# A nanobody on the strand surface of YqfC

The surface covered by this nanobody was made of β-strands and adjoining loops of the putative sporulation protein YqfC, from Eubacteriales. It offered exposed backbone, aliphatic and aromatic side chains, and a lysine. All structures and outcomes here were computed, so experiments might show different effects on binding.

Target sequence: MNVPGDVLYGDVLVRLSGNREAIIENYKGILLYTPEEIAVACKKFTLRFCGEHMHIQYFSGSDMKVIGTIETITYVSNGDLCF

Starting nanobody: QVQLVESGGGLVQPGGSLRLSCAASGSSFLYIEMGWYRQAPGEQRESVASMDLLGNTNYADSVKGRFTISRDNAKNTVALQMNSLKPEDTAVYYCHAATHYDDELIDYWGQGTQVTVSS

Numbering runs sequentially along each chain, without an antibody scheme. Residues of YqfC are marked as the target's, and all others belong to the binder. Each variant was built on and compared with the working design, the best found up to that point.

## The CDR3 and CDR1 contacts

Asp102Thr replaced a CDR3 residue that lay against target Lys28, joined to it by a salt bridge and a backbone hydrogen bond. Predicted binding fell relative to the starting design. The variant could not be placed reliably on the target, but the missing charge was a likely cause, since threonine cannot form a salt bridge.

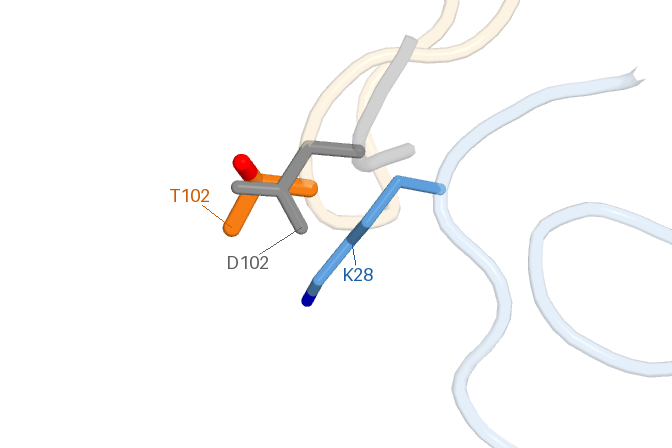
Asp102Thr beside target Lys28, with the old side chain in gray, the new one in orange and the target in blue. Each close-up shows one of several predicted models, with close polar atoms joined by dashes; the text counts only contacts that most of the models share.

Phe29Ile changed a CDR1 ring that rested on target Gly29, Leu31 and Ala41. With it installed, the nanobody was predicted to be an inferior binder. Ile29 touched target Phe83 instead, Tyr101 took up target Gly29 and Ala41, and His100 lost its contact with target Tyr27 and its hydrogen bond to target Gly61. The smaller, branched side chain probably covered this patch less well than a flat ring.

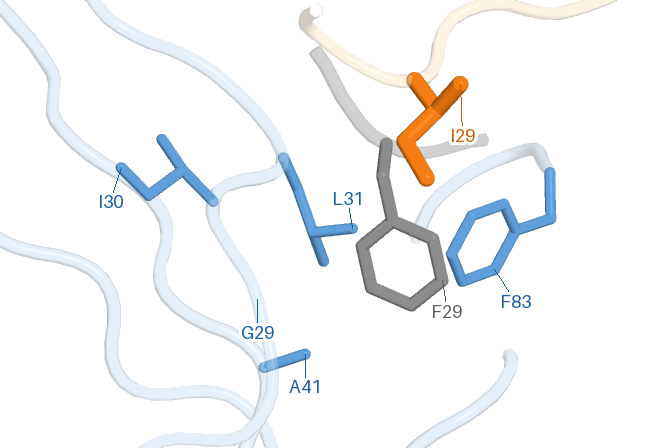
Phe29Ile with target Gly29, Leu31, Ala41 and Phe83.

Asp103Gln altered a CDR3 residue that only grazed target Gly61 and Ser62. The model suggested that it made the binder more potent, and the variant became the working design. Gln103 settled against both residues, plausibly because a longer, neutral side chain could reach the loop without the cost of stripping water from a charge.

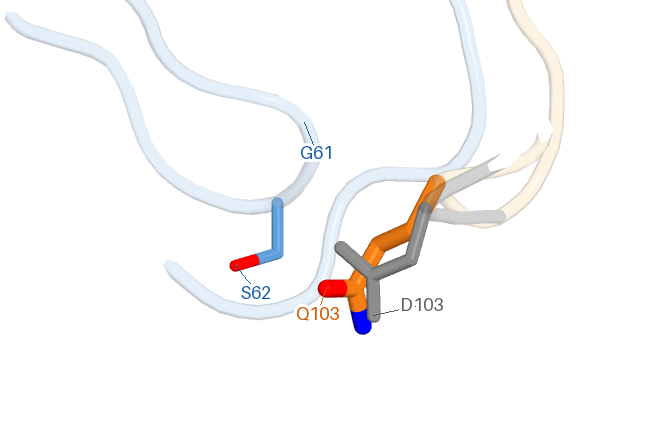
Asp103Gln with target Gly61 and Ser62.

Glu104Lys reversed the charge of a CDR3 residue with no lasting target contact. Predicted affinity was about the same, and the edit was not kept. Lysine also stayed clear of the target, which probably explained the indifference to charge.

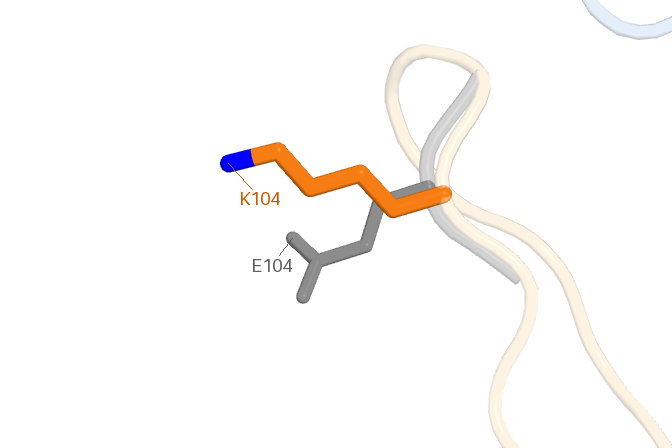
Glu104Lys, with no target residue near enough to be drawn.

## CDR2 and the patch around target Phe59

Leu54Phe enlarged a CDR2 side chain that lay on target Ile56 and Phe59. Of the two designs, the working design was by far the better predicted binder. Phe54 kept both contacts and added target Tyr33, but Leu53 lost target Ile30 and Phe59, and His100 lost a hydrogen bond it made to target Tyr27 in the working design. The ring appeared to gain its contact at its neighbours' expense.

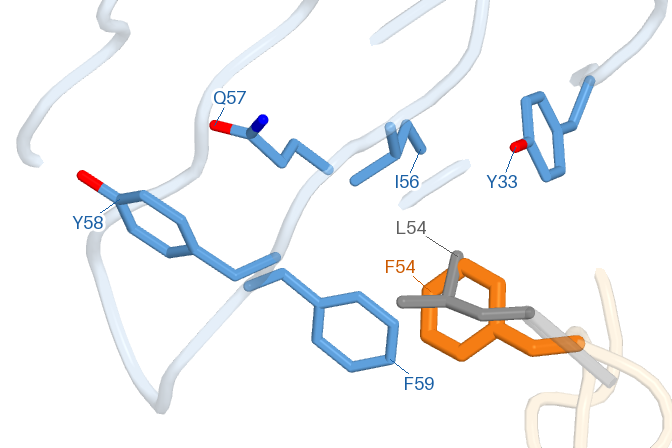
Leu54Phe with target Tyr33, Ile56 and Phe59.

Leu53Trp replaced the adjacent leucine, which touched target Ile30, Tyr33 and Phe59. The edit severely compromised predicted affinity. Trp53 lay on target Tyr58 and Phe59 and hydrogen-bonded to the backbone of target Ile56, and the whole binder shifted. Although Leu30, His100 and Tyr101 found new contacts, Phe29 left target Gly29, and Leu30 left target Leu31 and Leu32. Accommodating the indole seemed to pull CDR1 out of place.

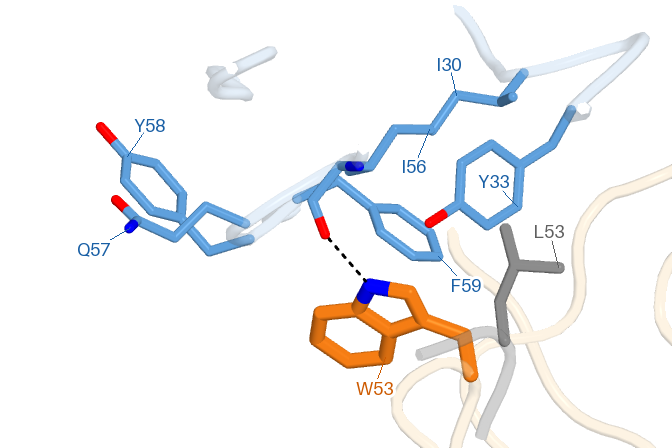
Leu53Trp with target Ile30, Tyr33, Ile56, Tyr58 and Phe59.

Phe29Pro + Leu30Ile + Leu53Phe changed CDR1 and CDR2 together. Phe29 had covered target Gly29 and Leu31, and Leu53 had touched target Ile30, Tyr33 and Phe59. Leu30 had lain along target Ile30 through Tyr33, with a backbone hydrogen bond to target Ile30. Predicted binding dropped steeply, and no dependable pose emerged. Proline might have distorted the backbone beside that bond, but no single edit could be blamed.

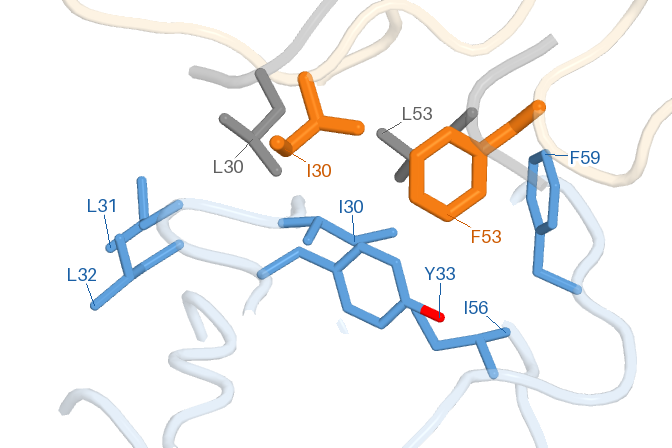
Leu30Ile and Leu53Phe with target Ile30, Leu31, Leu32, Tyr33 and Phe59.

Leu53Tyr put a phenol in place of the leucine on target Ile30, Tyr33 and Phe59. With this edit, the nanobody was expected to be a far inferior binder. Tyr53 touched target Tyr33, Ile56 and Phe59 and hydrogen-bonded to the backbone of target Ile56 and Gln57. The surrounding gains and losses matched those seen with tryptophan, suggesting that a large ring with a hydrogen-bond donor found its partners at a cost to CDR1.

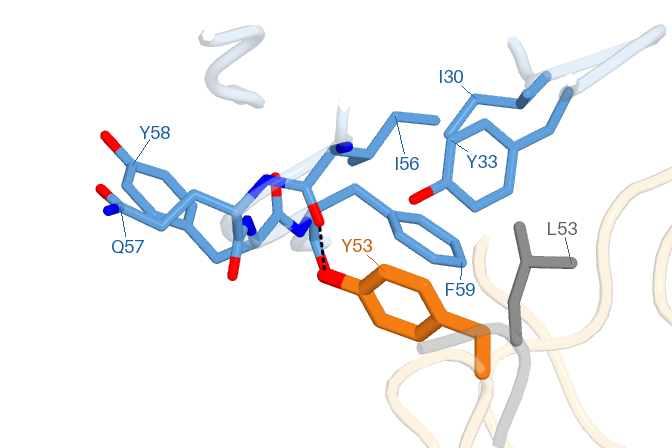
Leu53Tyr with target Ile30, Tyr33, Ile56, Gln57 and Phe59.

## CDR1 along the target strand

Ser28Asn changed a CDR1 residue that just brushed target Leu31. In the model it left the binder about equally potent, and serine was retained. Asparagine made the same marginal contact, so this exchange of small polar residues apparently had little to act on.

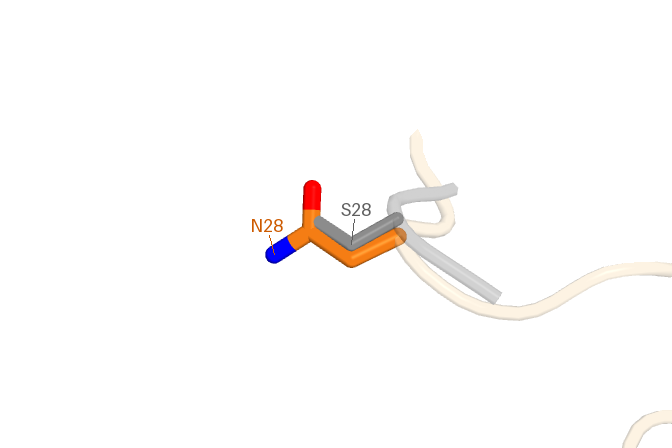
Ser28Asn, with no target residue close enough to be drawn.

Leu30Ile + Ile32Phe + Leu54Glu altered three aliphatic residues: Leu30 on the strand from target Ile30 to Tyr33, Ile32 on target Phe59, and Leu54 on target Ile56 and Phe59. The variant showed a large loss in computed affinity and had no trustworthy placement. A carboxylate would be poorly suited to the nonpolar patch under position 54, although either of the other edits could have contributed.

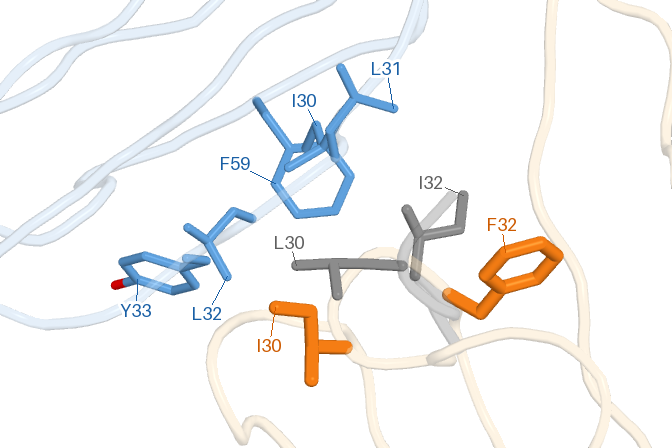
Leu30Ile and Ile32Phe, laid onto the earlier design's pose, with target Ile30, Leu31, Leu32, Tyr33 and Phe59.

Ser28Asp + Phe29Leu + Asp102Ala replaced the serine near target Leu31, the ring on target Gly29 and Leu31, and the salt-bridge partner of target Lys28. The predictions strongly preferred the working design, and the variant's position was uncertain. Single edits at positions 29 and 102 had already lowered predicted binding, so losing both the ring and the salt bridge was a plausible explanation.

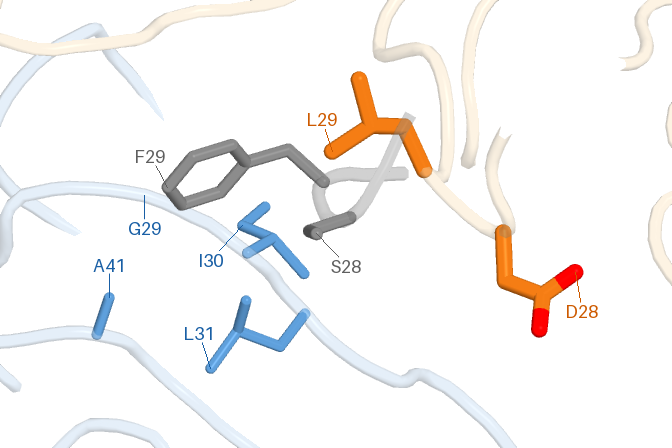
Phe29Leu and Ser28Asp, laid onto the earlier design's pose, with target Gly29, Ile30, Leu31 and Ala41.

Leu30Tyr + Ile32Leu + His100Asn changed the leucine along target Ile30 through Tyr33, the isoleucine on target Phe59, and a CDR3 histidine. That histidine had hydrogen-bonded to target Tyr27 and also touched target Phe59 and Gly61. The combination badly compromised predicted affinity and gave no credible complex. Tyrosine might have been too bulky beside the strand, though its effect was not isolated.

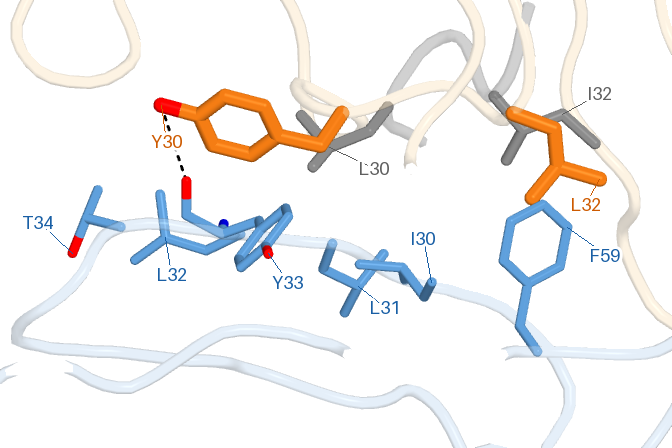
Leu30Tyr and Ile32Leu with target Ile30, Leu31, Leu32, Tyr33 and Phe59.

Ser28Arg + Leu53Phe + His100Ala involved all three loops. Ser28 had grazed target Leu31, Leu53 had touched target Ile30, Tyr33 and Phe59, and His100 had met target Tyr27, Phe59 and Gly61. Predicted binding rose, and all three edits entered the working design.

Phe53 kept the leucine's contacts and added target Ile56, without the hydrogen bonds made by tyrosine or tryptophan. Arg28 only skimmed target Leu31, as Ala100 did target Lys28 and Gly29. Meanwhile Leu30 lost target Leu31 and Leu32, and Ile32 lost target Phe59. These contacts did not readily explain the gain, but the histidine was evidently dispensable in this combination.

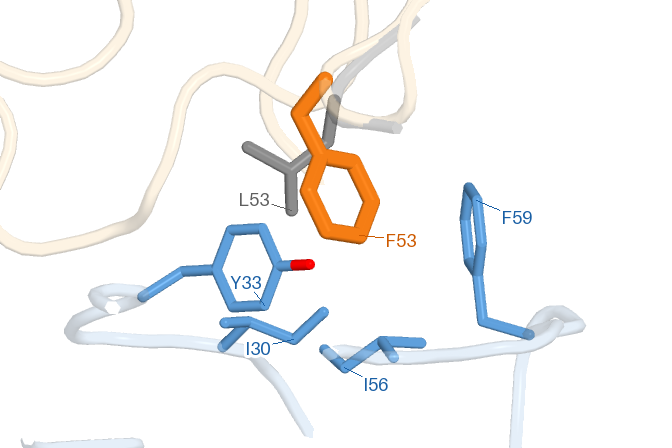
Leu53Phe with target Ile30, Tyr33, Ile56 and Phe59.

Leu30Phe + Asp52Ser + Asp102Ser came next. Leu30 now touched target Ile30 and Tyr33 and retained its backbone bond, Asp52 in CDR2 grazed target Phe59, and Asp102 still paired with target Lys28. With these edits, the nanobody was modelled as a far inferior binder and could not be positioned with confidence. Removal of the salt bridge was again a likely factor, perhaps compounded by a ring at position 30.

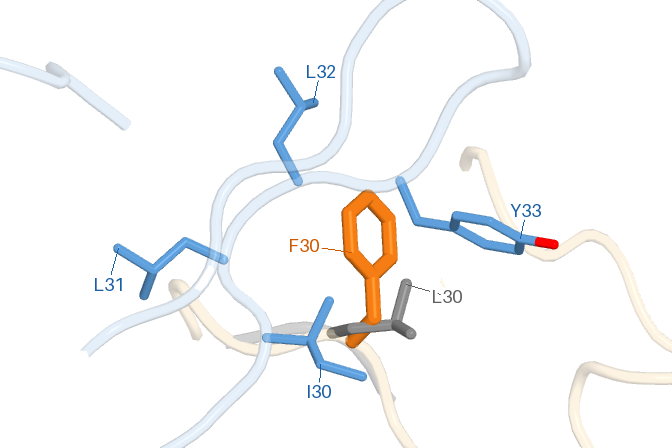
Leu30Phe with target Ile30, Leu31, Leu32 and Tyr33.

## The nonpolar side chains of CDR2 and CDR1

Leu54Ile reshaped a side chain that by then lay on target Tyr33, Ile56 and Phe59. The model indicated a more potent binder, and the edit was carried forward. Ile54 kept all three contacts, while Asp52 closed onto target Phe59. Branching nearer the backbone probably gave a snugger fit without the bulk of phenylalanine.

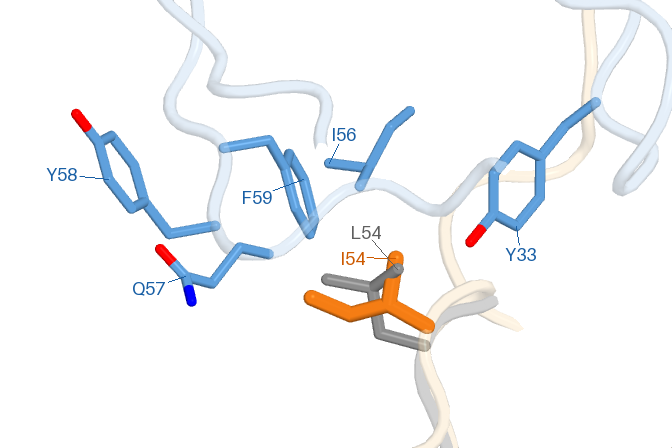
Leu54Ile with target Tyr33, Ile56 and Phe59.

Phe29His exchanged the ring on target Gly29 and Leu31 for a smaller, polar one. The variant showed a large loss in predicted affinity. His29 kept target Leu31 and reached target Phe83 but left target Gly29, and Leu30 lost target Tyr33. Taken with the isoleucine result, this suggested that the site needed a side chain both flat and nonpolar.

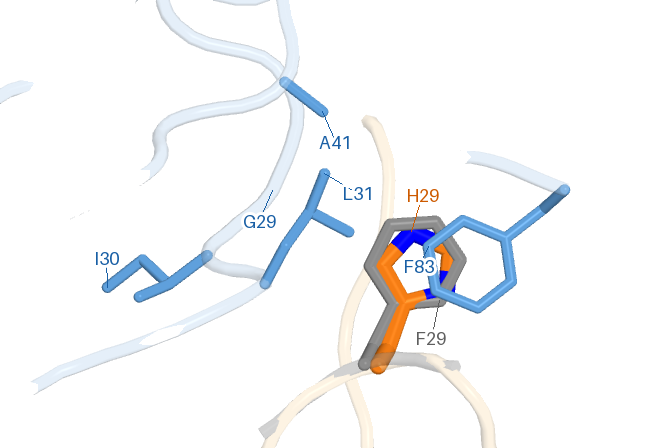
Phe29His with target Gly29, Leu31 and Phe83.

Leu30Val + Phe53Leu + Glu104Lys shortened the residue on target Ile30 and Tyr33, removed the ring on target Ile30, Tyr33, Ile56 and Phe59, and again reversed a charge away from the target. Of the two designs, the variant was the better predicted binder, and it became the working design.

Val30 kept the backbone bond and touched target Ile30 and Leu32, while Leu53 lay on target Tyr33 and Phe59. Ile32 regained target Phe59, and Ile54 lost target Tyr33. Since Glu104Lys alone had changed little, the two smaller side chains were the likelier source of the gain, perhaps by easing crowding, but their shares were unknown.

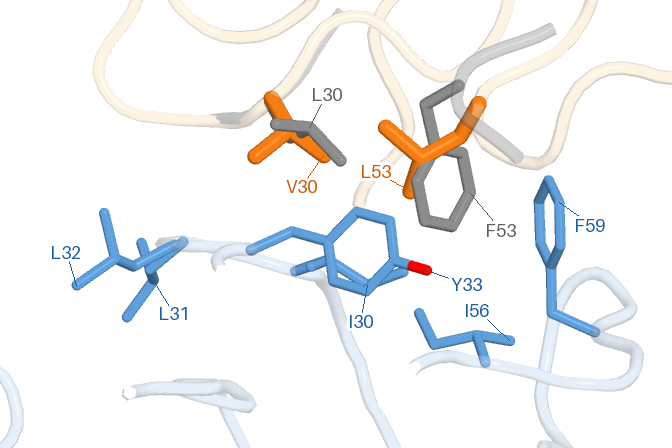
Phe53Leu and Leu30Val with target Ile30, Leu32, Tyr33, Ile56 and Phe59.

## The assembled interface

That variant was the best overall, with a confidently modelled interface and far better predicted binding than the start. It carried Ser28Arg + Leu30Val + Leu54Ile + His100Ala + Asp103Gln + Glu104Lys. In its model, Arg28 rested on target Leu31 and Phe83.

Final nanobody: QVQLVESGGGLVQPGGSLRLSCAASGSRFVYIEMGWYRQAPGEQRESVASMDLIGNTNYADSVKGRFTISRDNAKNTVALQMNSLKPEDTAVYYCHAATAYDQKLIDYWGQGTQVTVSS

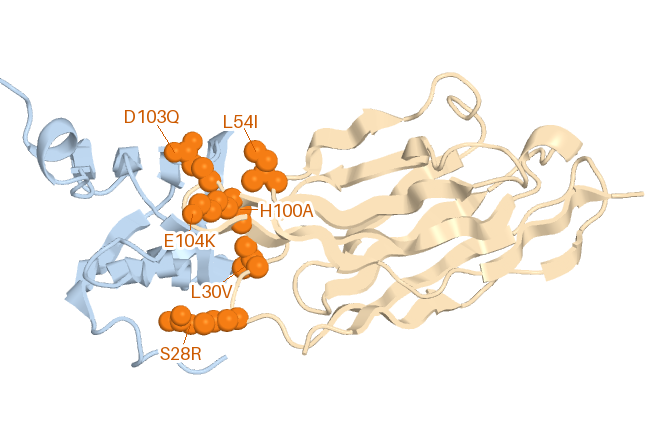
The final complex, with the target in pale blue, the binder in pale orange and side chains that differ from the start as orange spheres.

## What the YqfC surface favored

Along the strand from target Lys28 to Tyr33, the predictions favored backbone hydrogen bonds from binder positions 102 and 30. Target Lys28 was best served by Asp102, with Tyr101 alongside, and target Gly29 and Leu31 by the flat, nonpolar Phe29. A compact valine suited position 30, though it was never tested alone.

Around target Phe59, the predictions favored aliphatic side chains of moderate size: Ile32, Leu53 and Ile54, with phenylalanine also tolerated at position 53 in one combination. Neutral Gln103 suited the loop at target Gly61 and Ser62, while positions 28 and 104 tolerated substitution.

The predictions argued against removing Asp102 or Phe29, and against tryptophan or tyrosine at position 53 and phenylalanine at position 54. Rings at position 30 and a charge at position 54 were also suspect, although tried only in combinations. Added contacts did not raise predicted affinity when they displaced neighbouring residues from the target.